Changing a helical minibinder against alpha-soluble NSF attachment protein

The target was alpha-soluble NSF attachment protein from fabids, possibly just one domain of it: MADQLARAEDFEKKAEKKLSGWGLFGSKFEDAADLFDKAANSFKLAKSWDKAGSTYVKLANCHLKLESKHEASQAYVDAAHCYKKTNISGMYVSSYRYLM

The starting design was a minibinder of 71 residues: SPPSPEDKIVLILIELFDYVEEHKDEKDVDEIFKDAEEIAKKLAKEAGLDPKAAKVLKEILNVYKDLYEQQ

In silico complex, binder last:
Amino acid sequence: MADQLARAEDFEKKAEKKLSGWGLFGSKFEDAADLFDKAANSFKLAKSWDKAGSTYVKLANCHLKLESKHEASQAYVDAAHCYKKTNISGMYVSSYRYLM
Amino acid sequence: SPPSPEDKIVLILIELFDYVEEHKDEKDVDEIFKDAEEIAKKLAKEAGLDPKAAKVLKEILNVYKDLYEQQ
């Protein structure tokens, strides 16, 4: 559990570093997506569902940048499943309906 | 600040998950996802989801159906 959380945080930090860098030859989103996928899976194994969910959203955004619509869609589904496990869904729904 | 298109997509998906779960024993998969698509269109309109994000949501729903059918 603790080893998976530390691993997830390391993968996430590496992914964010890739995105903040000036990538040559267009590979930074591919590298970041691979690292975000590993981070999200490690967050799930650690049962850190809120961080797994947010990491899957970042993964989805990388796939959209890569024009990989199917992979982006998969990541959004995974994000929503993770958020549903944390009761964050109730918080988001209440805030959303309040604004409407 | 207003919710991002990503936040709106996730919130709509969570509502769709609840709909599918609630009706999975009462309707077949094609009927469930036909209804879910109509609900998604309504929710996207109410949320003011921009056209690019609404197109992403439609693609997500197609993938969700495929994943659901694999269970």

The site lay on the target's helices. It included the nonpolar Val57, Val77 and Ala80, the aromatic Tyr76, Tyr83 and Tyr92, and the polar or charged Lys69, His70, Ser73, Gln74, His81 and Lys84. The binder met it mainly with helices 1 and 3. All structures and outcomes here were predicted by computer, and none was measured. Each trial changed the binder alone and was compared with the running best, at first the starting design.

Trial 1 combined Lys55→Arg and Val63→Arg in helix 3 and was predicted to improve binding. Position 55 had no lasting contact with the target in either form. Val63 had rested against the target's His70 and Ser73, whereas Arg63 kept Ser73 and hydrogen-bonded to Gln74. A long side chain with a polar tip plausibly suited this polar patch, although the gain could not be assigned to either change alone. Both were carried forward.

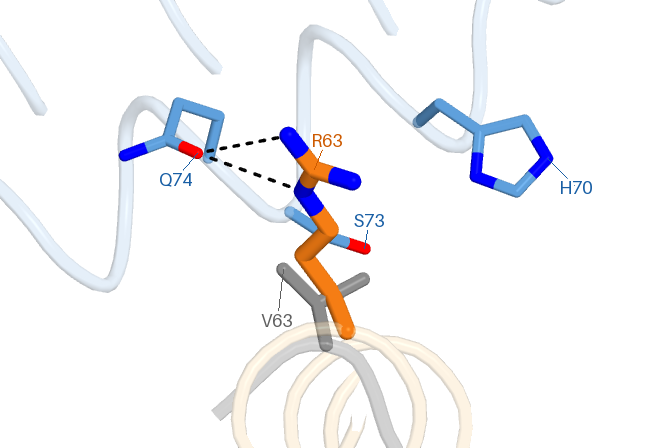
Val63→Arg beside the target's His70, Ser73 and Gln74, with the old side chain gray, the new one orange and target residues blue. These views use one predicted model apiece and draw its polar contacts as dashes; the discussion ignores those that don't recur across predictions.

Trial 2, Leu67→Glu in helix 3, ranked worse and was dropped. Leu67 had covered the target's Val77. The glutamate instead touched and hydrogen-bonded to His81, but also came close to the target's Asp78. Repulsion between the negative charges and the loss of nonpolar packing probably outweighed both the hydrogen bond and new contacts elsewhere, from binder Ile14 and Leu43 to target Tyr92 and Tyr96, respectively.

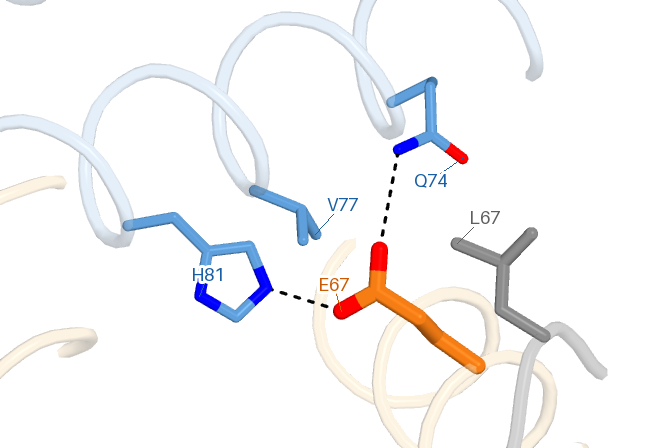
Leu67→Glu with the target's Gln74, Val77 and His81.

In trial 3, Ser1→Glu with Leu13→Ile was predicted to impair binding severely, and neither was kept. Ser1, in the terminal loop, had made no stable contact, while Leu13 in helix 1 had lain against the target's Tyr76 and Ala80. The variant could not be placed reliably on the target. Isoleucine branches closer to the backbone than leucine and may have fitted poorly, but the two changes were not separated.

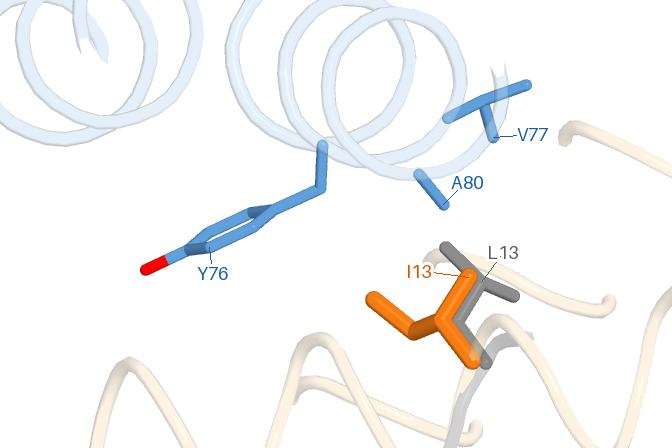
Leu13→Ile laid onto the earlier design's pose, with the target's Tyr76, Val77 and Ala80.

Trial 4, Val10→Ile in helix 1, outperformed the running best in silico and replaced it. Valine had touched the target's Tyr76, Ala80 and Tyr83. Isoleucine retained these and also reached Val57 and Ala79. It keeps valine's branch at the beta carbon, the first of the side chain, and its extra carbon appeared to fill spare room in a hydrophobic pocket.

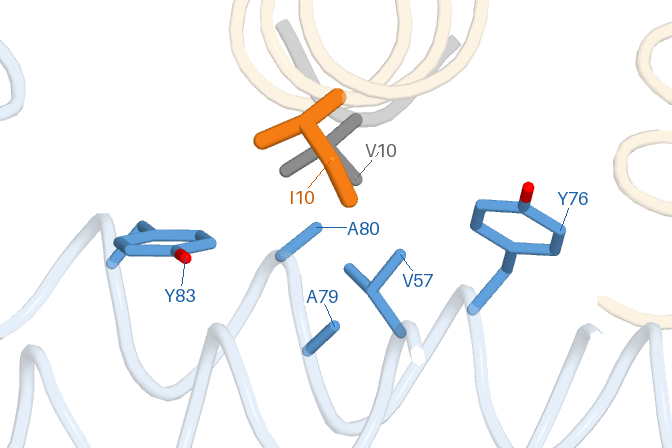
Val10→Ile among the target's Val57, Tyr76, Ala79, Ala80 and Tyr83.

Trial 5 paired Phe17→Lys in helix 1 with Glu59→Asp in helix 3, ranked far worse and was discarded. Phe17 had spanned the target's Val77, Ala80 and His81, and Glu59 had formed a hydrogen bond involving the backbone with the target's Ser73. No dependable binding arrangement emerged. Lysine would replace a broad nonpolar ring with a charge near the target's Lys84, and aspartate favors helices less than glutamate, so either could have contributed.

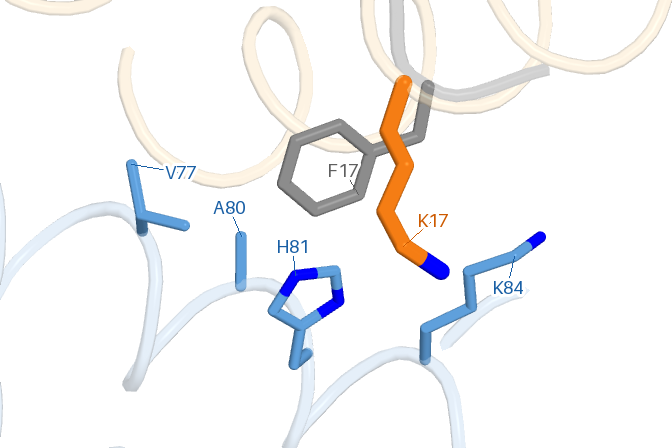
Phe17→Lys laid onto the earlier design's pose, with the target's Val77, Ala80, His81 and Lys84.

Trial 6, Glu6→Arg in helix 1, was predicted to be strongly deleterious and was not kept. Glu6 had sat against the target's Val57 and Tyr76, while arginine only grazed these and Asn61. The binder shifted, so that its Ile10 left the target's Val57 and its Arg63 lost a hydrogen bond that the running best made to His70. The longer, oppositely charged side chain seemed to disturb the seating of both helices.

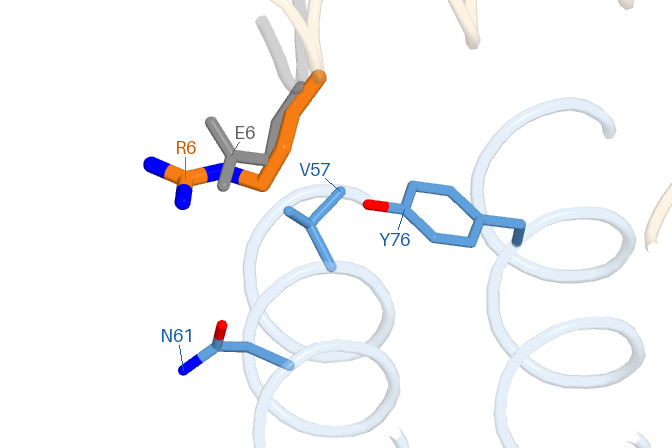
Glu6→Arg near the target's Val57, Asn61 and Tyr76.

Ile60→Leu, in trial 7, underperformed by a wide margin in silico and was set aside. Ile60 in helix 3 had packed against the target's Ser73 and Tyr76, and with leucine the binder's placement became uncertain. The two residues match in size and are both hydrophobic, which suggested that the position of the branch mattered.

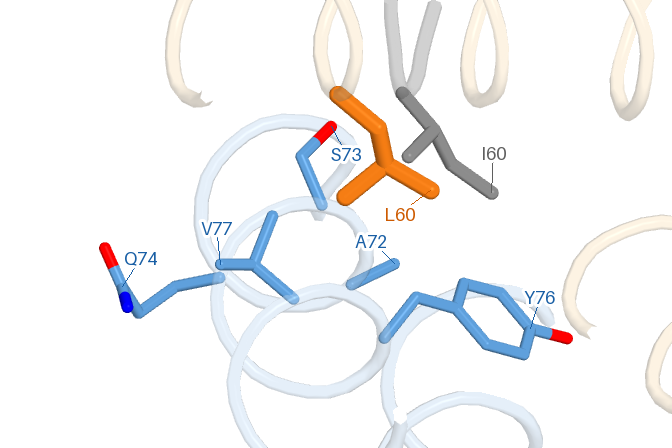
Ile60→Leu beside the target's Ser73, Tyr76 and Val77.

Trial 8, Arg63→Asp, was predicted to impair binding greatly, so arginine stayed. It had lain along the target's His70, Ser73 and Gln74, hydrogen-bonding to the histidine and glutamine. The aspartate variant gave no trustworthy complex. A short acid probably could neither reach those partners nor supply the nonpolar packing that both valine and arginine's stem had offered.

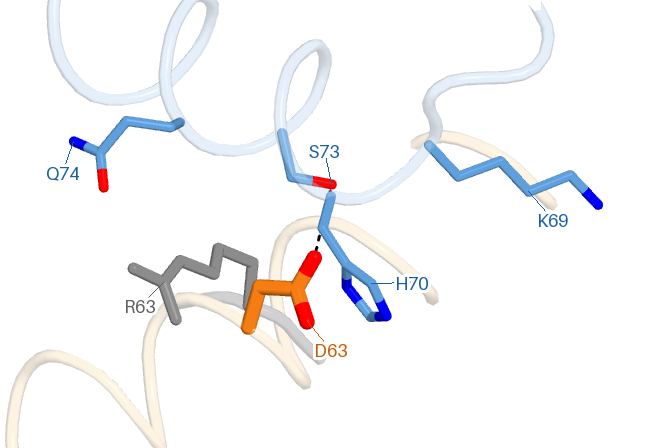
Arg63→Asp with the target's His70, Ser73 and Gln74.

Trial 9 introduced Glu6→Tyr and Ile9→Phe in helix 1 and ranked much worse. Both original residues had touched the target's Tyr76, with Glu6 also meeting Val57, but the variant had no well-supported position. Bulky rings on neighboring helical turns may have crowded the target's tyrosine, though either alone might have been responsible. Both changes were dropped.

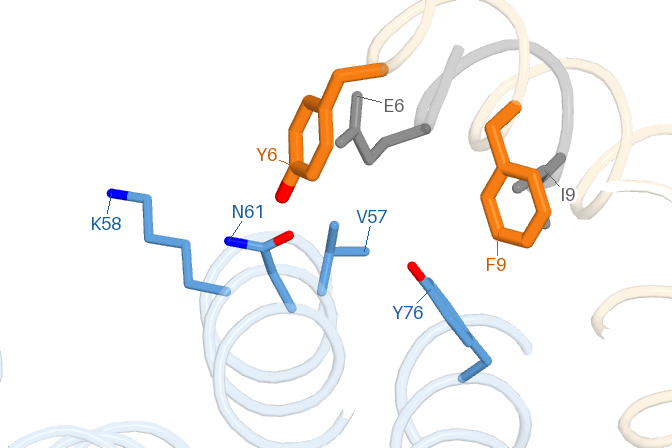
Glu6→Tyr and Ile9→Phe near the target's Val57, Asn61 and Tyr76.

In trial 10, Ile10→Leu was predicted to be highly deleterious and was rejected. Ile10 had occupied the pocket formed by the target's Val57, Tyr76, Ala79, Ala80 and Tyr83, whereas the leucine variant could not be docked with confidence. Since both valine and isoleucine had been accommodated, the pocket appeared to prefer beta branching.

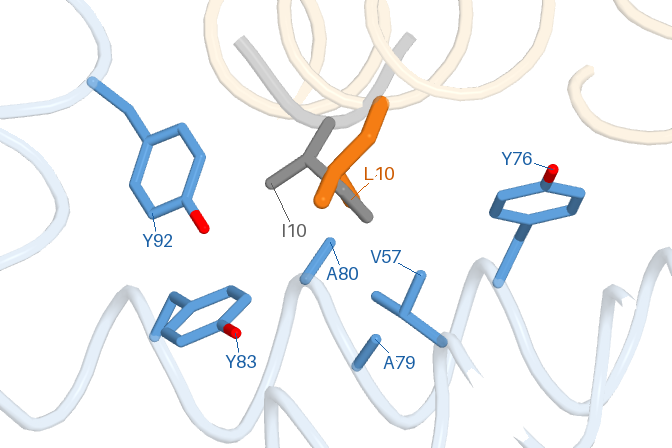
Ile10→Leu among the target's Val57, Tyr76, Ala79, Ala80 and Tyr83.

Trial 11, Ile10→Asn with Ile60→Val, underperformed badly in silico and left the running best in place. These isoleucines had both contacted the target's Tyr76, from different helices, and without them no reliable complex was modelled. Asparagine would put a polar amide in a hydrophobic pocket, while valine would offer less surface to the target's Ser73 and Tyr76. Their separate costs remained unknown.

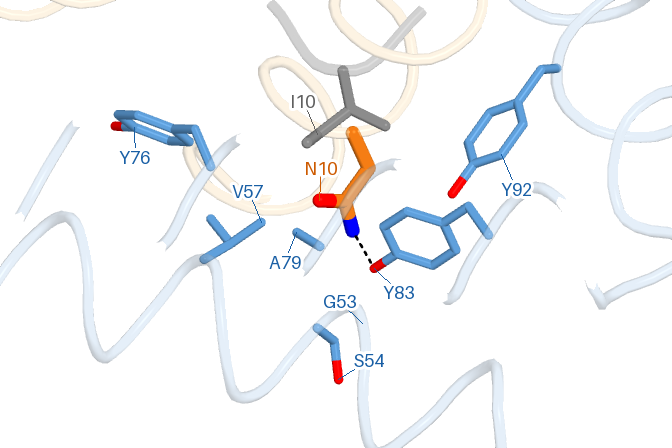
Ile10→Asn with the target's Val57, Tyr76, Ala79 and Tyr83.

Trial 12, Leu67→Val, ranked far worse and was not retained. Leucine had reached the target's Gln74 and Val77, but valine merely brushed Gln74. A new contact between binder Asp7 and target Tyr92 did not compensate. Taken with the glutamate variant, this suggested that position 67 needed both length and nonpolar character to cover the target's Val77.

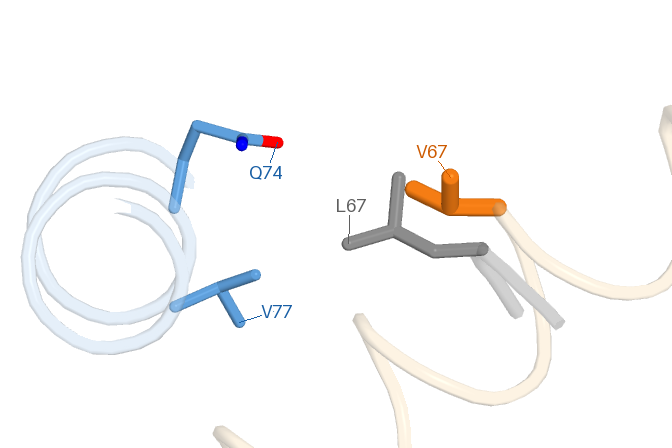
Leu67→Val opposite the target's Gln74 and Val77.

Trial 13, Ile60→Gln, was predicted to impair binding sharply, and isoleucine remained. Its packing against the target's Ser73 and Tyr76 gave way to a complex too uncertain to interpret. Glutamine is polar and, like leucine, lacks a beta branch, so it probably made a poor match for that surface.

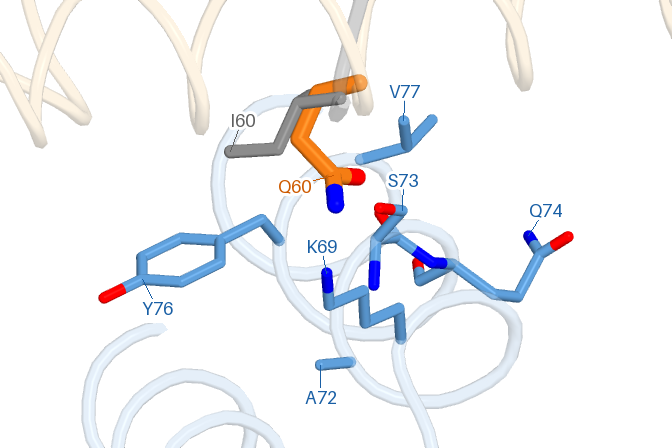
Ile60→Gln laid onto the earlier design's pose, with the target's Ser73, Tyr76 and Val77.

Trial 14, Glu59→Leu, was predicted to be beneficial and became the running best. The backbone hydrogen bond with the target's Ser73 gave way to leucine packing against Lys69, while binder Glu6 lost touch with the target's Tyr76. An acid might seem the natural partner for lysine, but lysine also has a long hydrocarbon stem. Leucine may have helped by covering that stem and by favoring the helix.

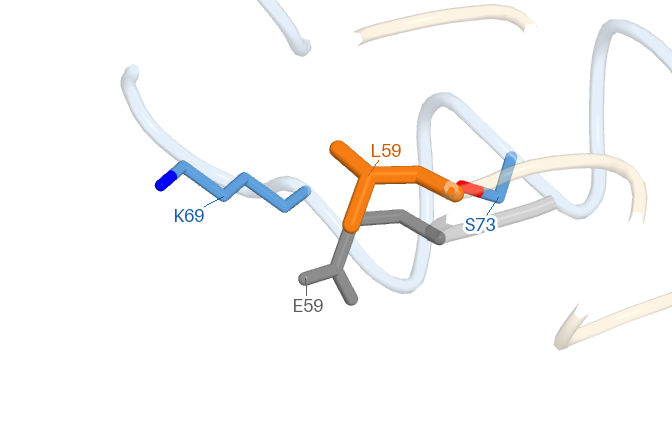
Glu59→Leu beside the target's Lys69 and Ser73.

Trial 15, Lys52→Glu in helix 3, ranked much worse and was discarded. Lys52 had had no persistent contact with the target, yet the variant could not be positioned reliably. The contacts did not explain this result, though reversing a charge could have affected the binder's own fold or its overall electrostatics.

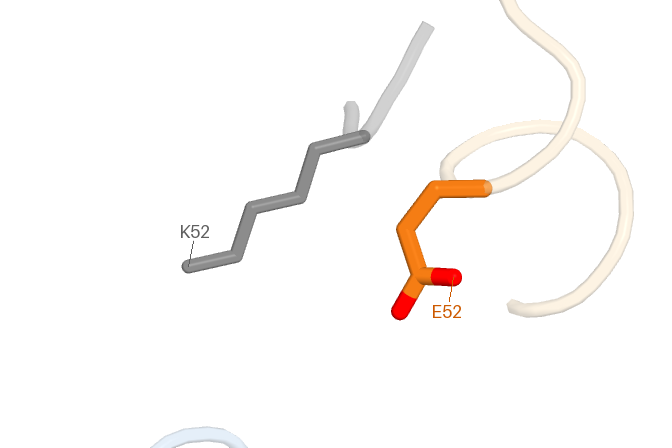
Lys52→Glu, with no target residue close enough to be drawn.

Ile10→Phe, in trial 16, was predicted to be strongly deleterious and was dropped. Isoleucine had nestled among the target's Val57, Tyr76, Ala79, Ala80 and Tyr83, but phenylalanine yielded no credible arrangement. Its rigid ring was probably too large, consistent with a pocket that favored compact, beta-branched residues.

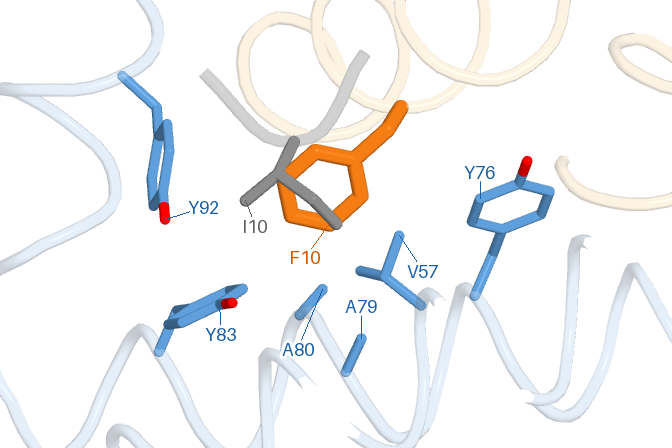
Ile10→Phe among the target's Val57, Tyr76, Ala79, Ala80 and Tyr83.

Trial 17 combined Phe17→Leu with Tyr64→Phe in helix 3 and underperformed markedly in silico, so neither was kept. Leu17 preserved phenylalanine's contacts with the target's Ala80 and His81 and added Lys84, which binder Ile14 now also met. Phe64 skimmed the target's Val77, where tyrosine had made no regular contact. However, binder Ile10 lost the target's Ala79 and Ala80. Loosening this central packing may have outweighed the additions, though it could not be traced to one change.

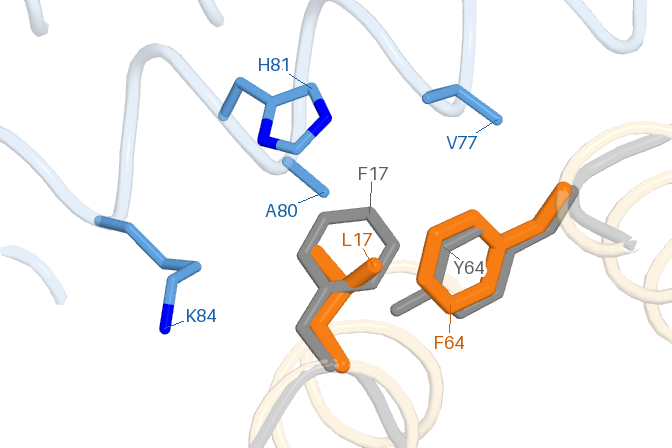
Phe17→Leu and Tyr64→Phe, with the old binder laid onto the new pose, near the target's Val77, Ala80, His81 and Lys84.

Trial 18, Ile14→Val in helix 1 with Val29→Thr in helix 2, ranked far worse and was not adopted. Ile14 had touched the target's Tyr92, while Val29 had no sustained target contact. The variant's placement was unreliable. Shortening residue 14 could have cost packing, and a more polar residue 29 could have unsettled the binder itself, but neither was tested alone.

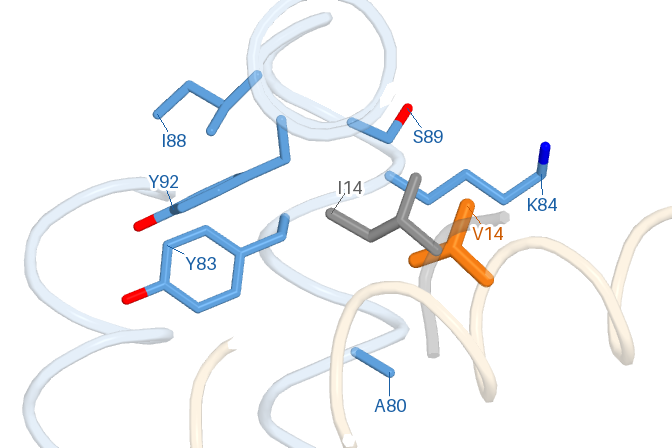
Ile14→Val near the target's Tyr83, Lys84 and Tyr92.

The overall best design came from trial 14 and carried Val10→Ile, Lys55→Arg, Glu59→Leu and Val63→Arg. It ranked far better than the starting design, and its interface was predicted with confidence.

Its sequence was: SPPSPEDKIILILIELFDYVEEHKDEKDVDEIFKDAEEIAKKLAKEAGLDPKAARVLKLILNRYKDLYEQQ

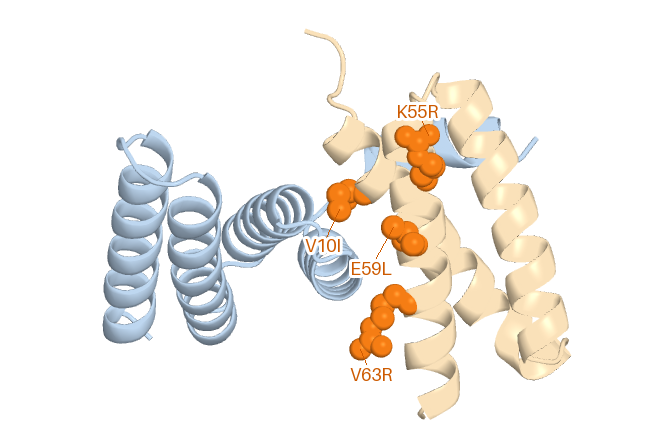
The final complex, with the target pale blue, the binder pale orange and side chains that differ from the start as orange spheres.

The predictions favored a closely fitted hydrophobic center around the target's Tyr76 and Ala80. Isoleucine was preferred at binder position 10, filling the pocket that extends to Val57, Ala79 and Tyr83, and at position 60, against Ser73 and Tyr76. Binder Ile9, Leu13 and Val56 also surrounded the target's Tyr76, while Ile14 met Tyr92 and Phe17 met Ala80 and His81, although none of these was changed in isolation.

Around that center, the predictions favored binder Leu59 against the target's Lys69, a long hydrogen-bond donor such as Arg63 toward Gln74, and a nonpolar residue with the reach of Leu67 over Val77. Binder Glu6 remained against the target's Val57, and binder Asp18, never varied, formed a salt bridge with the target's Lys84. On the binder, the predictions argued against arginine at 6, leucine or phenylalanine at 10, leucine or glutamine at 60, acids at 52, 63 or 67, and shortening 67 to valine. Hydrophobic character alone was not enough for this modelled site, which favored side chains of the matching length and branching.